Biochemist: The target is bacterial uS7, a protein of the small ribosomal subunit, and the binder is a 65-residue minibinder.

Target sequence: MPRKGHVRKRDSLLDTRFGNLAVTKFINKVMLDGKKSTAEKIVYEALDKAAEKLGVEPIEVFNKAMENVKPLVEVRSRRVGGATYQVPVEVAPARAQALAIRWIISYSRGKKGMPMNERLSREFIDAYKGEGSSIKKREDTHKMAEANRAFAHYRW

Starting binder: DHQEELFHKFMGMSDEEFERFAERARKKIPPELRPYLYRLLRSIYKAAQEERRRQERRRHHHHHQ

Modelled complex:
């Protein structure tokens, strides 16, 4: 049995609105200087704004945007016998979620001239629709794997 | 594996030889993948150049022993 403190930390840190582990992890990655209540407010406002524009529930925005951004495959470097290889690998579910969270946040932070809740809202709307910078990053990641497979097919 | 063959070939290339190789290679692959192929090849080339430098250092060290 895990210690109660560890389980309690995870349970007590679930987001107050949805009780959703993925939303909780997203909020934690948005958080600066340990200000979790500020990060929660930013994320909830972003989801509410996106949901209003899209005509769906806030949690549906989050879930669909996350599923749309998650990559299926990526290229990783391997070193074998003094040589370095570029190898396509399937992305494990936990890593796919972490990458999707990272990309949505980083591309949102790259937007200018607006508060973070608006930056996230715009990225969530785009991702929900299968568009935007996070989706382009997913596509780039998949194209790298595809190029790797095509290159392996030809003799040079 | 032909990545291994290419890695060793790249160790012996100048930057100019690499760029000519990359240009020839892009013609064999669909246009939408060409920028990604270049990024892949450049990554391998940089690793090969780093390994060449390591091998040169090891040969000098071994020679002096």
């Amino acid at each position: 049995m895990p210690r109660k403190g560890h389980v309690r930390k995870r349970d007590s840190l679930l987001d107050t609105r949805f009780g959703n582990l993925a939303v909780t992890k997203f909020i934690n990655k948005v958080m600066l200087d340990g200000k979790k209540s500020t990060a929660e407010k930013i994320v909830y406002e972003a989801l509410d704004k996106a949901a209003e524009k899209l005509g769906v529930e806030p949690i549906e925005v989050f879930n669909k945007a996350m599923e749309n951004v998650k990559p299926l495959v990526e290229v990783r470097s391997r070193r074998v016998g003094g040589a370095t290889y570029q190898v396509p690998v399937e992305v494990a579910p936990a890593r796919a979620q972490a990458l999707a969270i990272r990309w949505i946040i980083s591309y949102s932070r790259g937007k200018k001239g607006m508060p973070m809740n608006e930056r996230l809202s715009r990225e969530f709307i785009d991702a929900y629709k299968g568009e935007g910078s996070s989706i382009k990053k997913r596509e780039d990641t998949h194209k790298m794997a595809e190029a790797n497979r095509a290159f392996a097919h030809y003799r040079w | 594996d032909h990545q291994e063959e290419l890695f060793h070939k790249f160790m012996g290339m100048s930057d100019e030889e690499f760029e000519r190789f990359a240009e020839r290679a892009r013609k064999k692959i669909p246009p939408e993948l060409r920028p990604y192929l270049y990024r892949l090849l450049r990554s391998i080339y940089k690793a090969a150049q780093e390994e060449r430098r390591r091998q040169e250092r090891r040969r000098h060290h071994h020679h002096h022993q």

Where is the site?

Structural biologist: It spans the target's strands around Arg79 to Gln86, a helical stretch from Asp140 to Ala152, and the tail ending in Trp156. Residues we mention up to position 65 are the binder's, and higher ones are the target's. All structures and binding outcomes here are computed predictions, not measurements.

Biochemist: True or false: the Leu40Phe plus Ser43Asn variant binds less tightly than our first baseline, the starting design.

Structural biologist: False; it is predicted to bind more tightly and becomes the baseline. In helix 3, Phe40 lies against the target's Gln86, Asn148 and Phe151, as leucine did. Asn43 touches Gln86 without serine's hydrogen bond. The larger ring may fill the space better, though this trial cannot separate the substitutions.

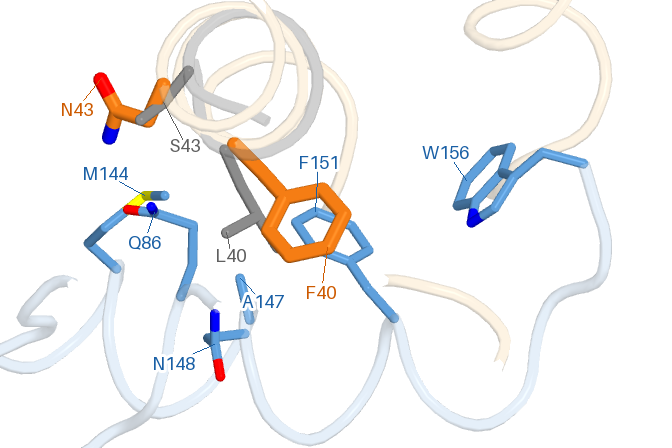
Leu40Phe and Ser43Asn near Gln86, Asn148 and Phe151, with old side chains gray, new ones orange and target residues blue. Dashes in these pictures mark polar contacts in a single prediction; a bond that most other predictions lack is treated as absent in the text.

Biochemist: Is Glu5Tyr with Phe40Gln worth synthesizing for tighter binding?

Structural biologist: No, it is expected to bind far worse. No reliable pose emerges, so the new contacts are unknown. Glu5 in helix 1 had a salt bridge to the target's Arg155, which tyrosine cannot form, and polar glutamine is probably a poor replacement for a ring beside Phe151.

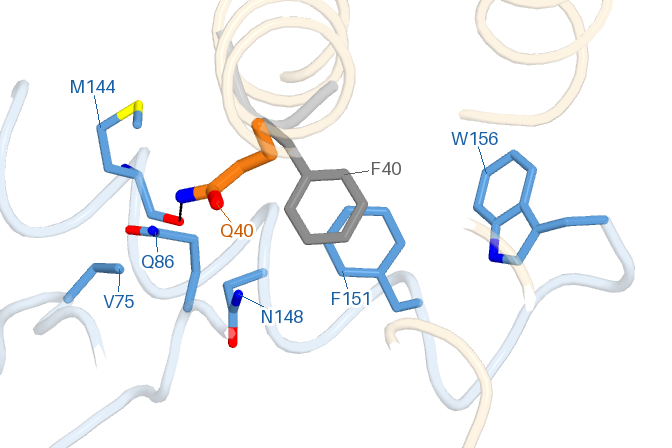
Phe40Gln with target Gln86, Asn148 and Phe151.

Biochemist: After Gln3Tyr, does the binder bind more or less avidly?

Structural biologist: Far less avidly, the prediction says. Gln3 in helix 1 hydrogen-bonds to the backbone of the target's Gln86. Tyrosine stays against Tyr85 but bonds to Asn148 instead, while the binder's Glu4 loses Tyr85. The new bonds apparently cannot replace the original hold on the strand.

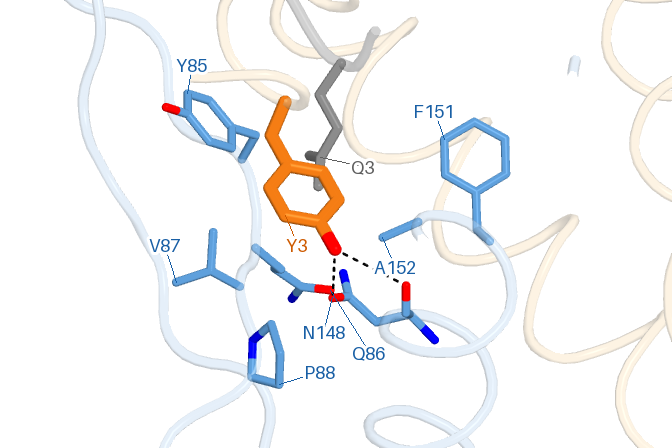
Gln3Tyr with target Tyr85, Gln86 and Asn148.

Biochemist: Is Gln3Ile with Leu6Met a gain-of-affinity pair?

Structural biologist: No, predicted affinity drops sharply, and the binder cannot be placed with confidence. Isoleucine's side chain cannot hydrogen-bond to Gln86, and methionine might disturb the contact Leu6 made with the target's Trp156. Either could be responsible.

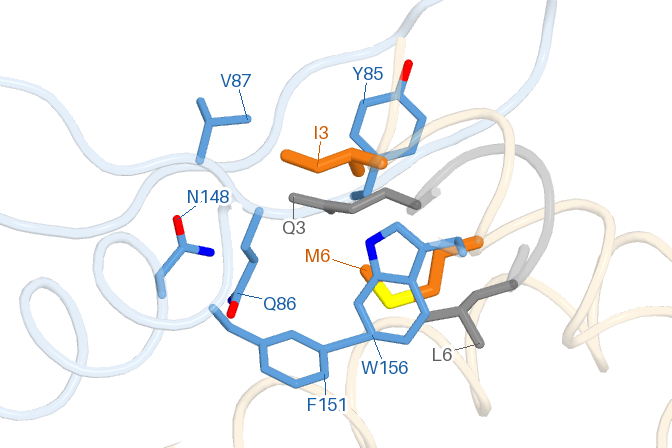
Gln3Ile and Leu6Met with target Tyr85, Gln86 and Trp156.

Biochemist: Tell me whether Phe7Tyr with Leu33Lys affects binding.

Structural biologist: It seems to: modelled binding weakens greatly. Tyr7 keeps phenylalanine's contacts with the target's Ala83 and Thr84. Leu33 in helix 3 rested on Ala147 and Phe151, whereas lysine only grazes Phe151. A charge probably suits that nonpolar patch poorly, though the added hydroxyl on Tyr7 may also cost something.

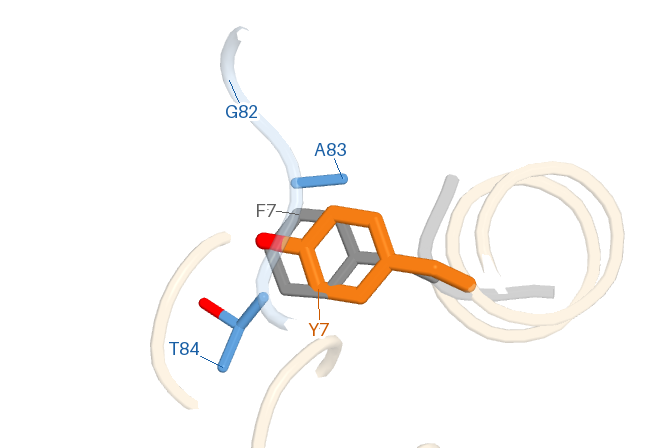
Phe7Tyr with target Gly82, Ala83 and Thr84.

Biochemist: What verdict would you give Leu6Gly with Glu51Lys?

Structural biologist: Unfavourable; predicted binding goes down. Glycine gives up most of leucine's contact with Trp156 and may loosen helix 1. In helix 3, Lys51 touches the target's Gly82, but the reversed charge ends the salt bridge to Arg79. Both losses could contribute.

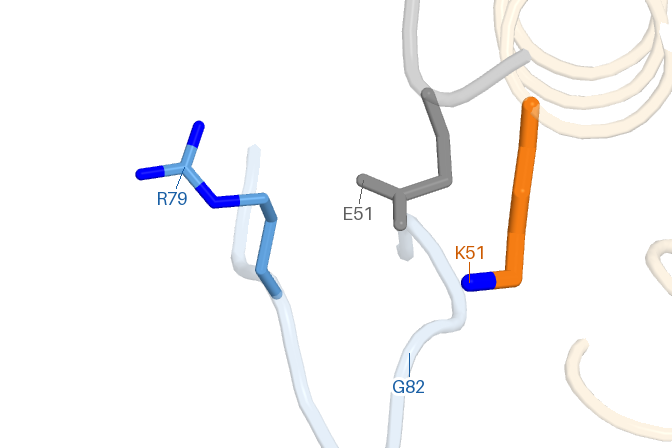
Glu51Lys with target Arg79 and Gly82.

Biochemist: True or false: the Glu4Trp variant binds less tightly than the baseline.

Structural biologist: False; it is predicted to bind more tightly, and Trp4 is carried forward. Glutamate hydrogen-bonded to the target's Tyr85, while tryptophan merely brushes Gly81, Ala83 and Tyr85, so its own contacts don't explain the gain. The effect may be indirect: the binder's Asp1 now bonds to Tyr85, and Lys28 and Leu41 reach Trp156.

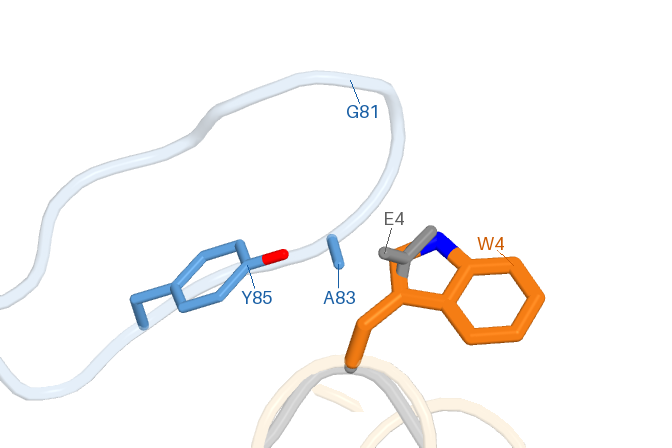
Glu4Trp with target Gly81, Ala83 and Tyr85.

Biochemist: Is Asn43Lys with Ile44His worth making if I want tighter binding?

Structural biologist: No, it is expected to bind much worse. Both helix 3 positions still touch the target's Gln86, but Asp1 loses its bond to Tyr85, and Lys28 leaves Trp156. Adding a charge and replacing a hydrophobic side chain may unsettle the fit, although the local contacts show no clear cause.

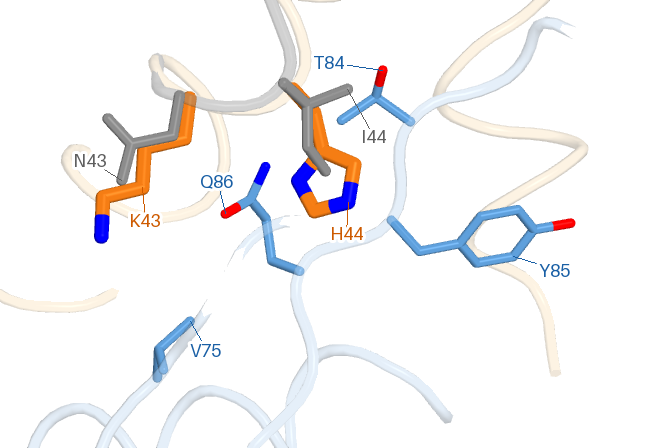
Asn43Lys and Ile44His with target Thr84, Tyr85 and Gln86.

Biochemist: After Lys28Arg and Glu51Asp, is binding more or less avid?

Structural biologist: Apparently neither; predicted binding is about the same, so the baseline stays. Lys28 in helix 2 lay against Trp156, and arginine hydrogen-bonds to that residue's backbone instead. Asp51 keeps the salt bridge to Arg79, suggesting that a shorter acid can serve there.

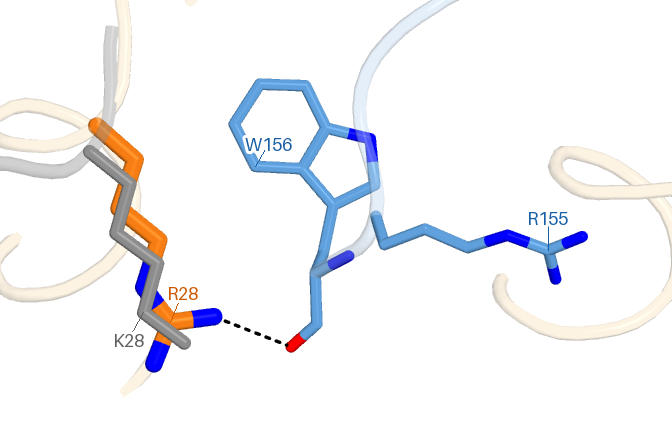
Lys28Arg with target Arg155 and Trp156.

Biochemist: Does His2Phe with Ile29Val bring a gain of affinity?

Structural biologist: Yes, computed affinity improves, and both join the baseline. His2 in helix 1 hydrogen-bonded to the target's Arg155 and the backbone of Ala152. Phenylalanine instead nestles against Phe151, Ala152 and Trp156, while Val29, in a loop, keeps isoleucine's contacts with Tyr154 and Trp156. Lys28 also gains a bond to the Arg155 backbone. Aromatic packing is a plausible reason, but neither substitution is tested alone.

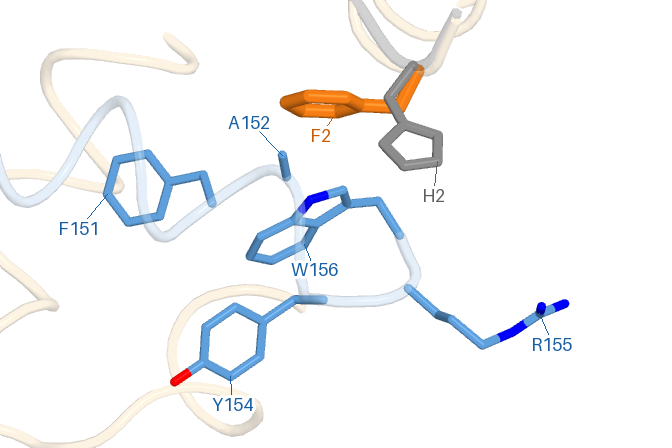
His2Phe with target Phe151, Ala152 and Trp156.

Biochemist: Tell me whether Phe2Trp with Phe40Leu changes binding.

Structural biologist: It seems to: predicted binding weakens. Trp2 has the same partners as Phe2. Leu40 keeps Gln86 and touches Met144 but loses Asn148 and Phe151, which hints at position 40 without clearing the bulkier Trp2.

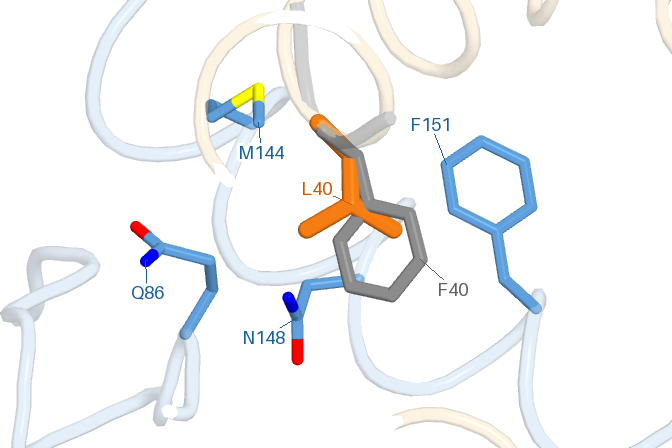
Phe40Leu with target Gln86, Met144, Asn148 and Phe151.

Biochemist: What is your verdict on Leu37Phe with Phe40Val?

Structural biologist: Very unfavourable; modelled binding falls steeply. Phe37 in helix 3 meets the target's Phe151 and Trp156, as leucine did. Val40 touches Ala147 and Phe151 and bonds to Gln86 through its backbone, but no longer reaches Asn148, and Ile44 comes away from Gln86. Valine may be too short, and Phe37 may crowd its neighbours.

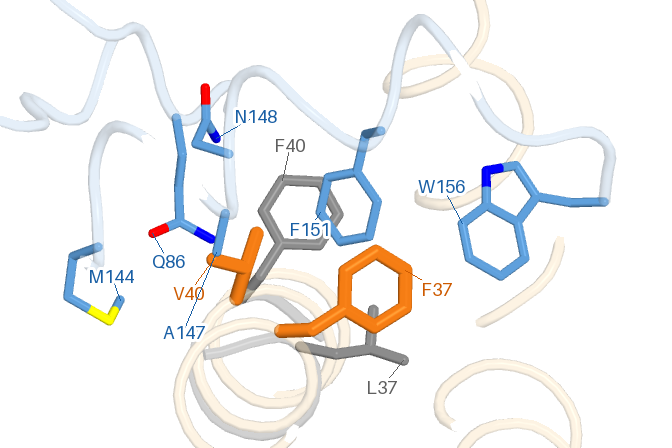
Leu37Phe and Phe40Val with target Gln86, Phe151 and Trp156.

Biochemist: True or false: Phe40Leu alone binds less tightly than the baseline.

Structural biologist: True, it is predicted to bind less tightly. Leucine retains Gln86 and Phe151 but here loses Asn148, and Ile44 again parts from Gln86. This trial isolates position 40 and supports the idea that the ring better fills the space between the target's strand and helix.

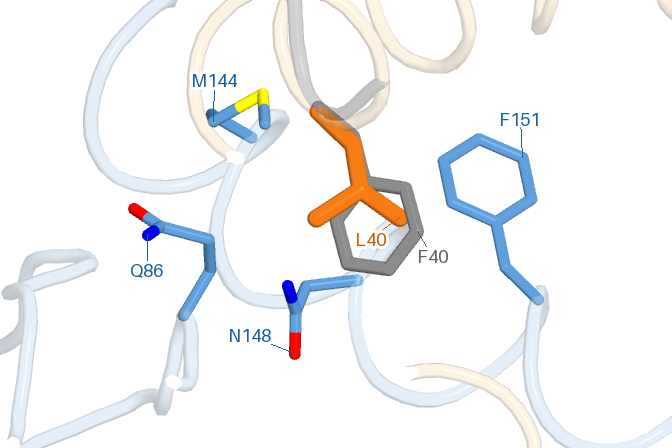
Phe40Leu with target Gln86, Asn148 and Phe151.

Biochemist: Would Tyr36Trp be worth synthesizing for a tighter binder?

Structural biologist: No, its predicted binding is far worse. Both rings at this helix 3 position lie on the target's Lys143, Met144 and Ala147. However, the binder's Arg39 loses its salt bridge to Asp140, and Asn43 loses Gln86, so the larger ring may disturb how the helix sits.

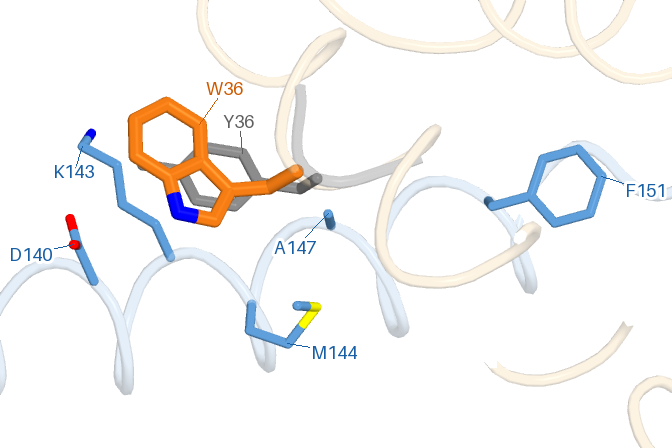
Tyr36Trp with target Asp140, Lys143, Met144 and Ala147.

Biochemist: With Phe21Arg and Val29Thr, does it bind more or less avidly?

Structural biologist: Much less avidly, by prediction. Phe21 in helix 2 and Val29 both pressed against the target's Trp156. Arginine hardly reaches it, and threonine leaves it while hydrogen-bonding to Tyr154. Lys28 also loses its hold on the tail. Together, the polar replacements probably spoil the hydrophobic cradle around Trp156.

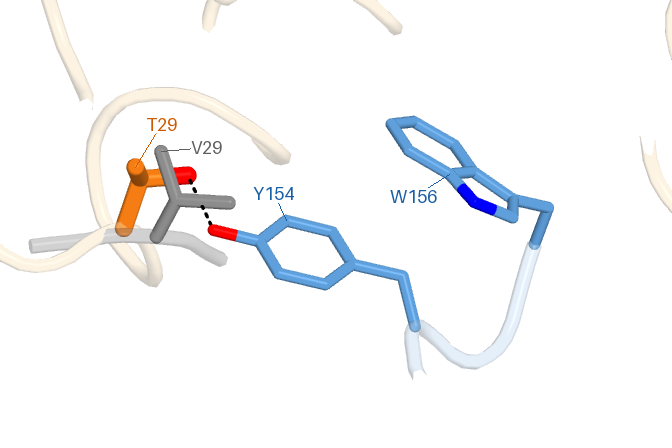
Val29Thr with target Tyr154 and Trp156.

Biochemist: Are Arg39Gln and Phe40Val together a gain-of-affinity change?

Structural biologist: No, they greatly reduce computed affinity. Gln39 still touches the target's Met144 but, being neutral, loses the salt bridge to Asp140. Val40 keeps only Phe151 of the ring's partners. Lost charge pairing and poorer filling may both matter.

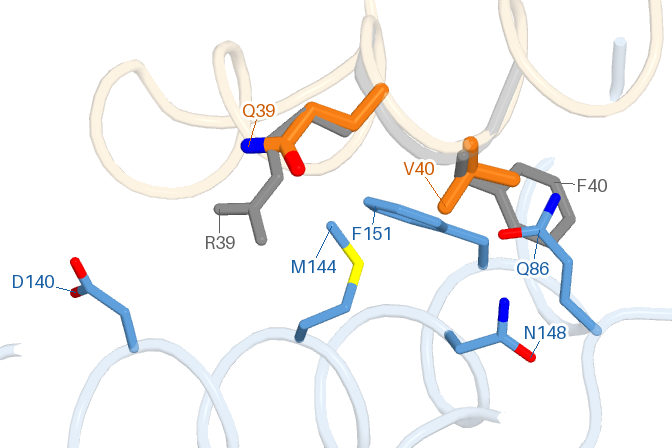
Arg39Gln and Phe40Val with target Asp140, Met144 and Phe151.

Biochemist: Tell me whether Tyr36Trp with Glu51His affects binding.

Structural biologist: It seems to: predicted binding is far weaker, with no trustworthy pose to inspect. Replacing Tyr36 against the target's helix was already costly by itself. Histidine would probably also forfeit the salt bridge to Arg79, but its share is unknown.

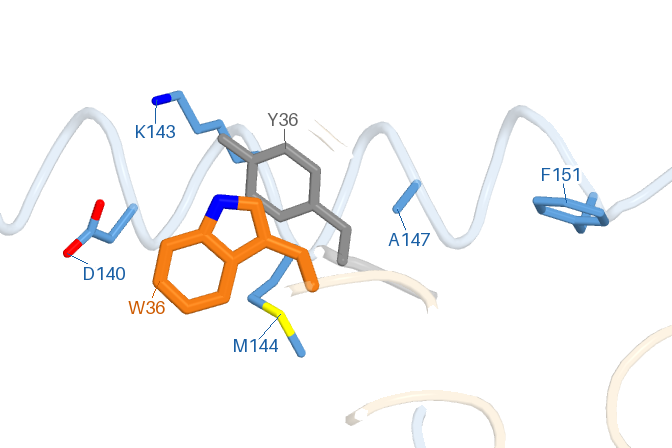
Tyr36Trp with target Lys143, Met144 and Ala147.

Biochemist: How would you judge Gln3Asn with Pro30Asp?

Structural biologist: Strongly unfavourable; predicted binding drops a long way, and the pose shifts. Asn3 bonds to the backbone of Ala152 instead of Gln86, and Phe2 abandons its aromatic patch for Tyr85. Pro30 skimmed Tyr154, whereas Asp30 finds no consistent partner. The shorter amide or a more flexible loop could underlie the shift.

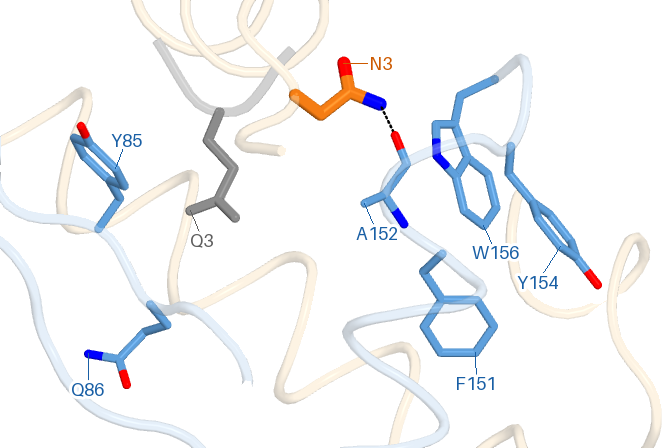
Gln3Asn with target Tyr85, Gln86 and Ala152.

Biochemist: True or false: the Tyr36Gln variant binds less tightly than the baseline.

Structural biologist: True, it is expected to bind less tightly. Glutamine keeps Met144 and Ala147 but loses Lys143, probably covering the target's helix less well than a ring. Since tryptophan fares worse still, fit seems to matter more than sheer size.

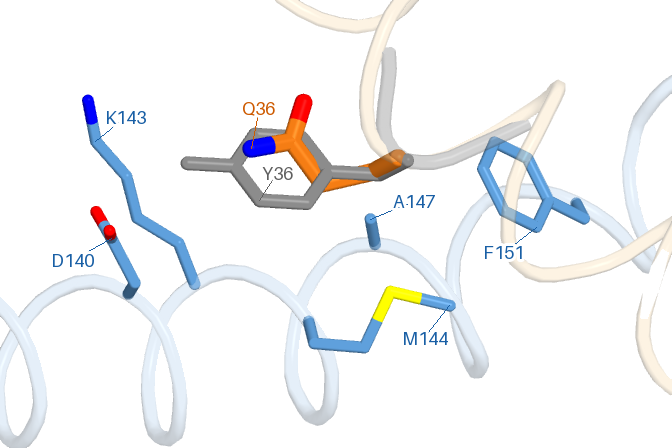
Tyr36Gln with target Lys143, Met144 and Ala147.

Biochemist: Which design is best overall?

Structural biologist: The one carrying His2Phe, Glu4Trp, Ile29Val, Leu40Phe and Ser43Asn. It is predicted to bind far better than the start, with a confidently modelled interface.

Final binder: DFQWELFHKFMGMSDEEFERFAERARKKVPPELRPYLYRFLRNIYKAAQEERRRQERRRHHHHHQ

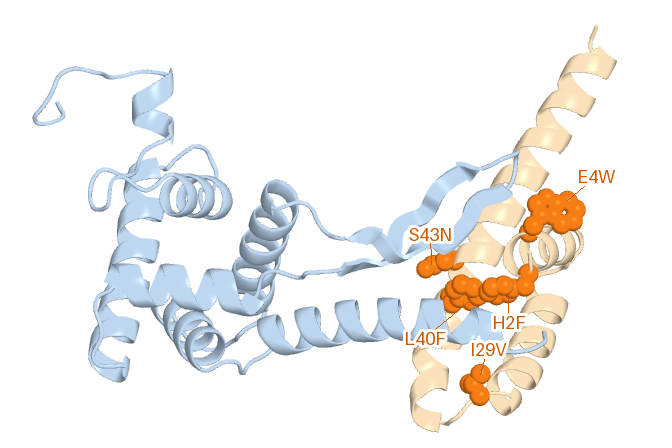
The whole final complex, with the target pale blue, the binder pale orange and side chains that differ from the start as orange spheres.

Biochemist: So what does this target want from a binder?

Structural biologist: The predictions favour a hydrophobic surface around the target's Phe151 and Trp156, supplied here by Phe2, Leu6, Phe21, Val29 and Leu37. Single substitutions give the firmest preferences: phenylalanine over leucine at 40, between strand and helix; tyrosine at 36, along the helix; and glutamine at 3, bonding to the Gln86 backbone. Tryptophan is also favoured over glutamate at 4, for unclear reasons.

Paired substitutions suggest, less firmly, keeping leucine at 33, arginine at 39 opposite Asp140, and an acid at 51 opposite Arg79. The predictions argue against charged or polar replacements in the hydrophobic patch, smaller side chains at 40, tryptophan or glutamine at 36, and changes at 3 that give up the hydrogen bond to the target's strand.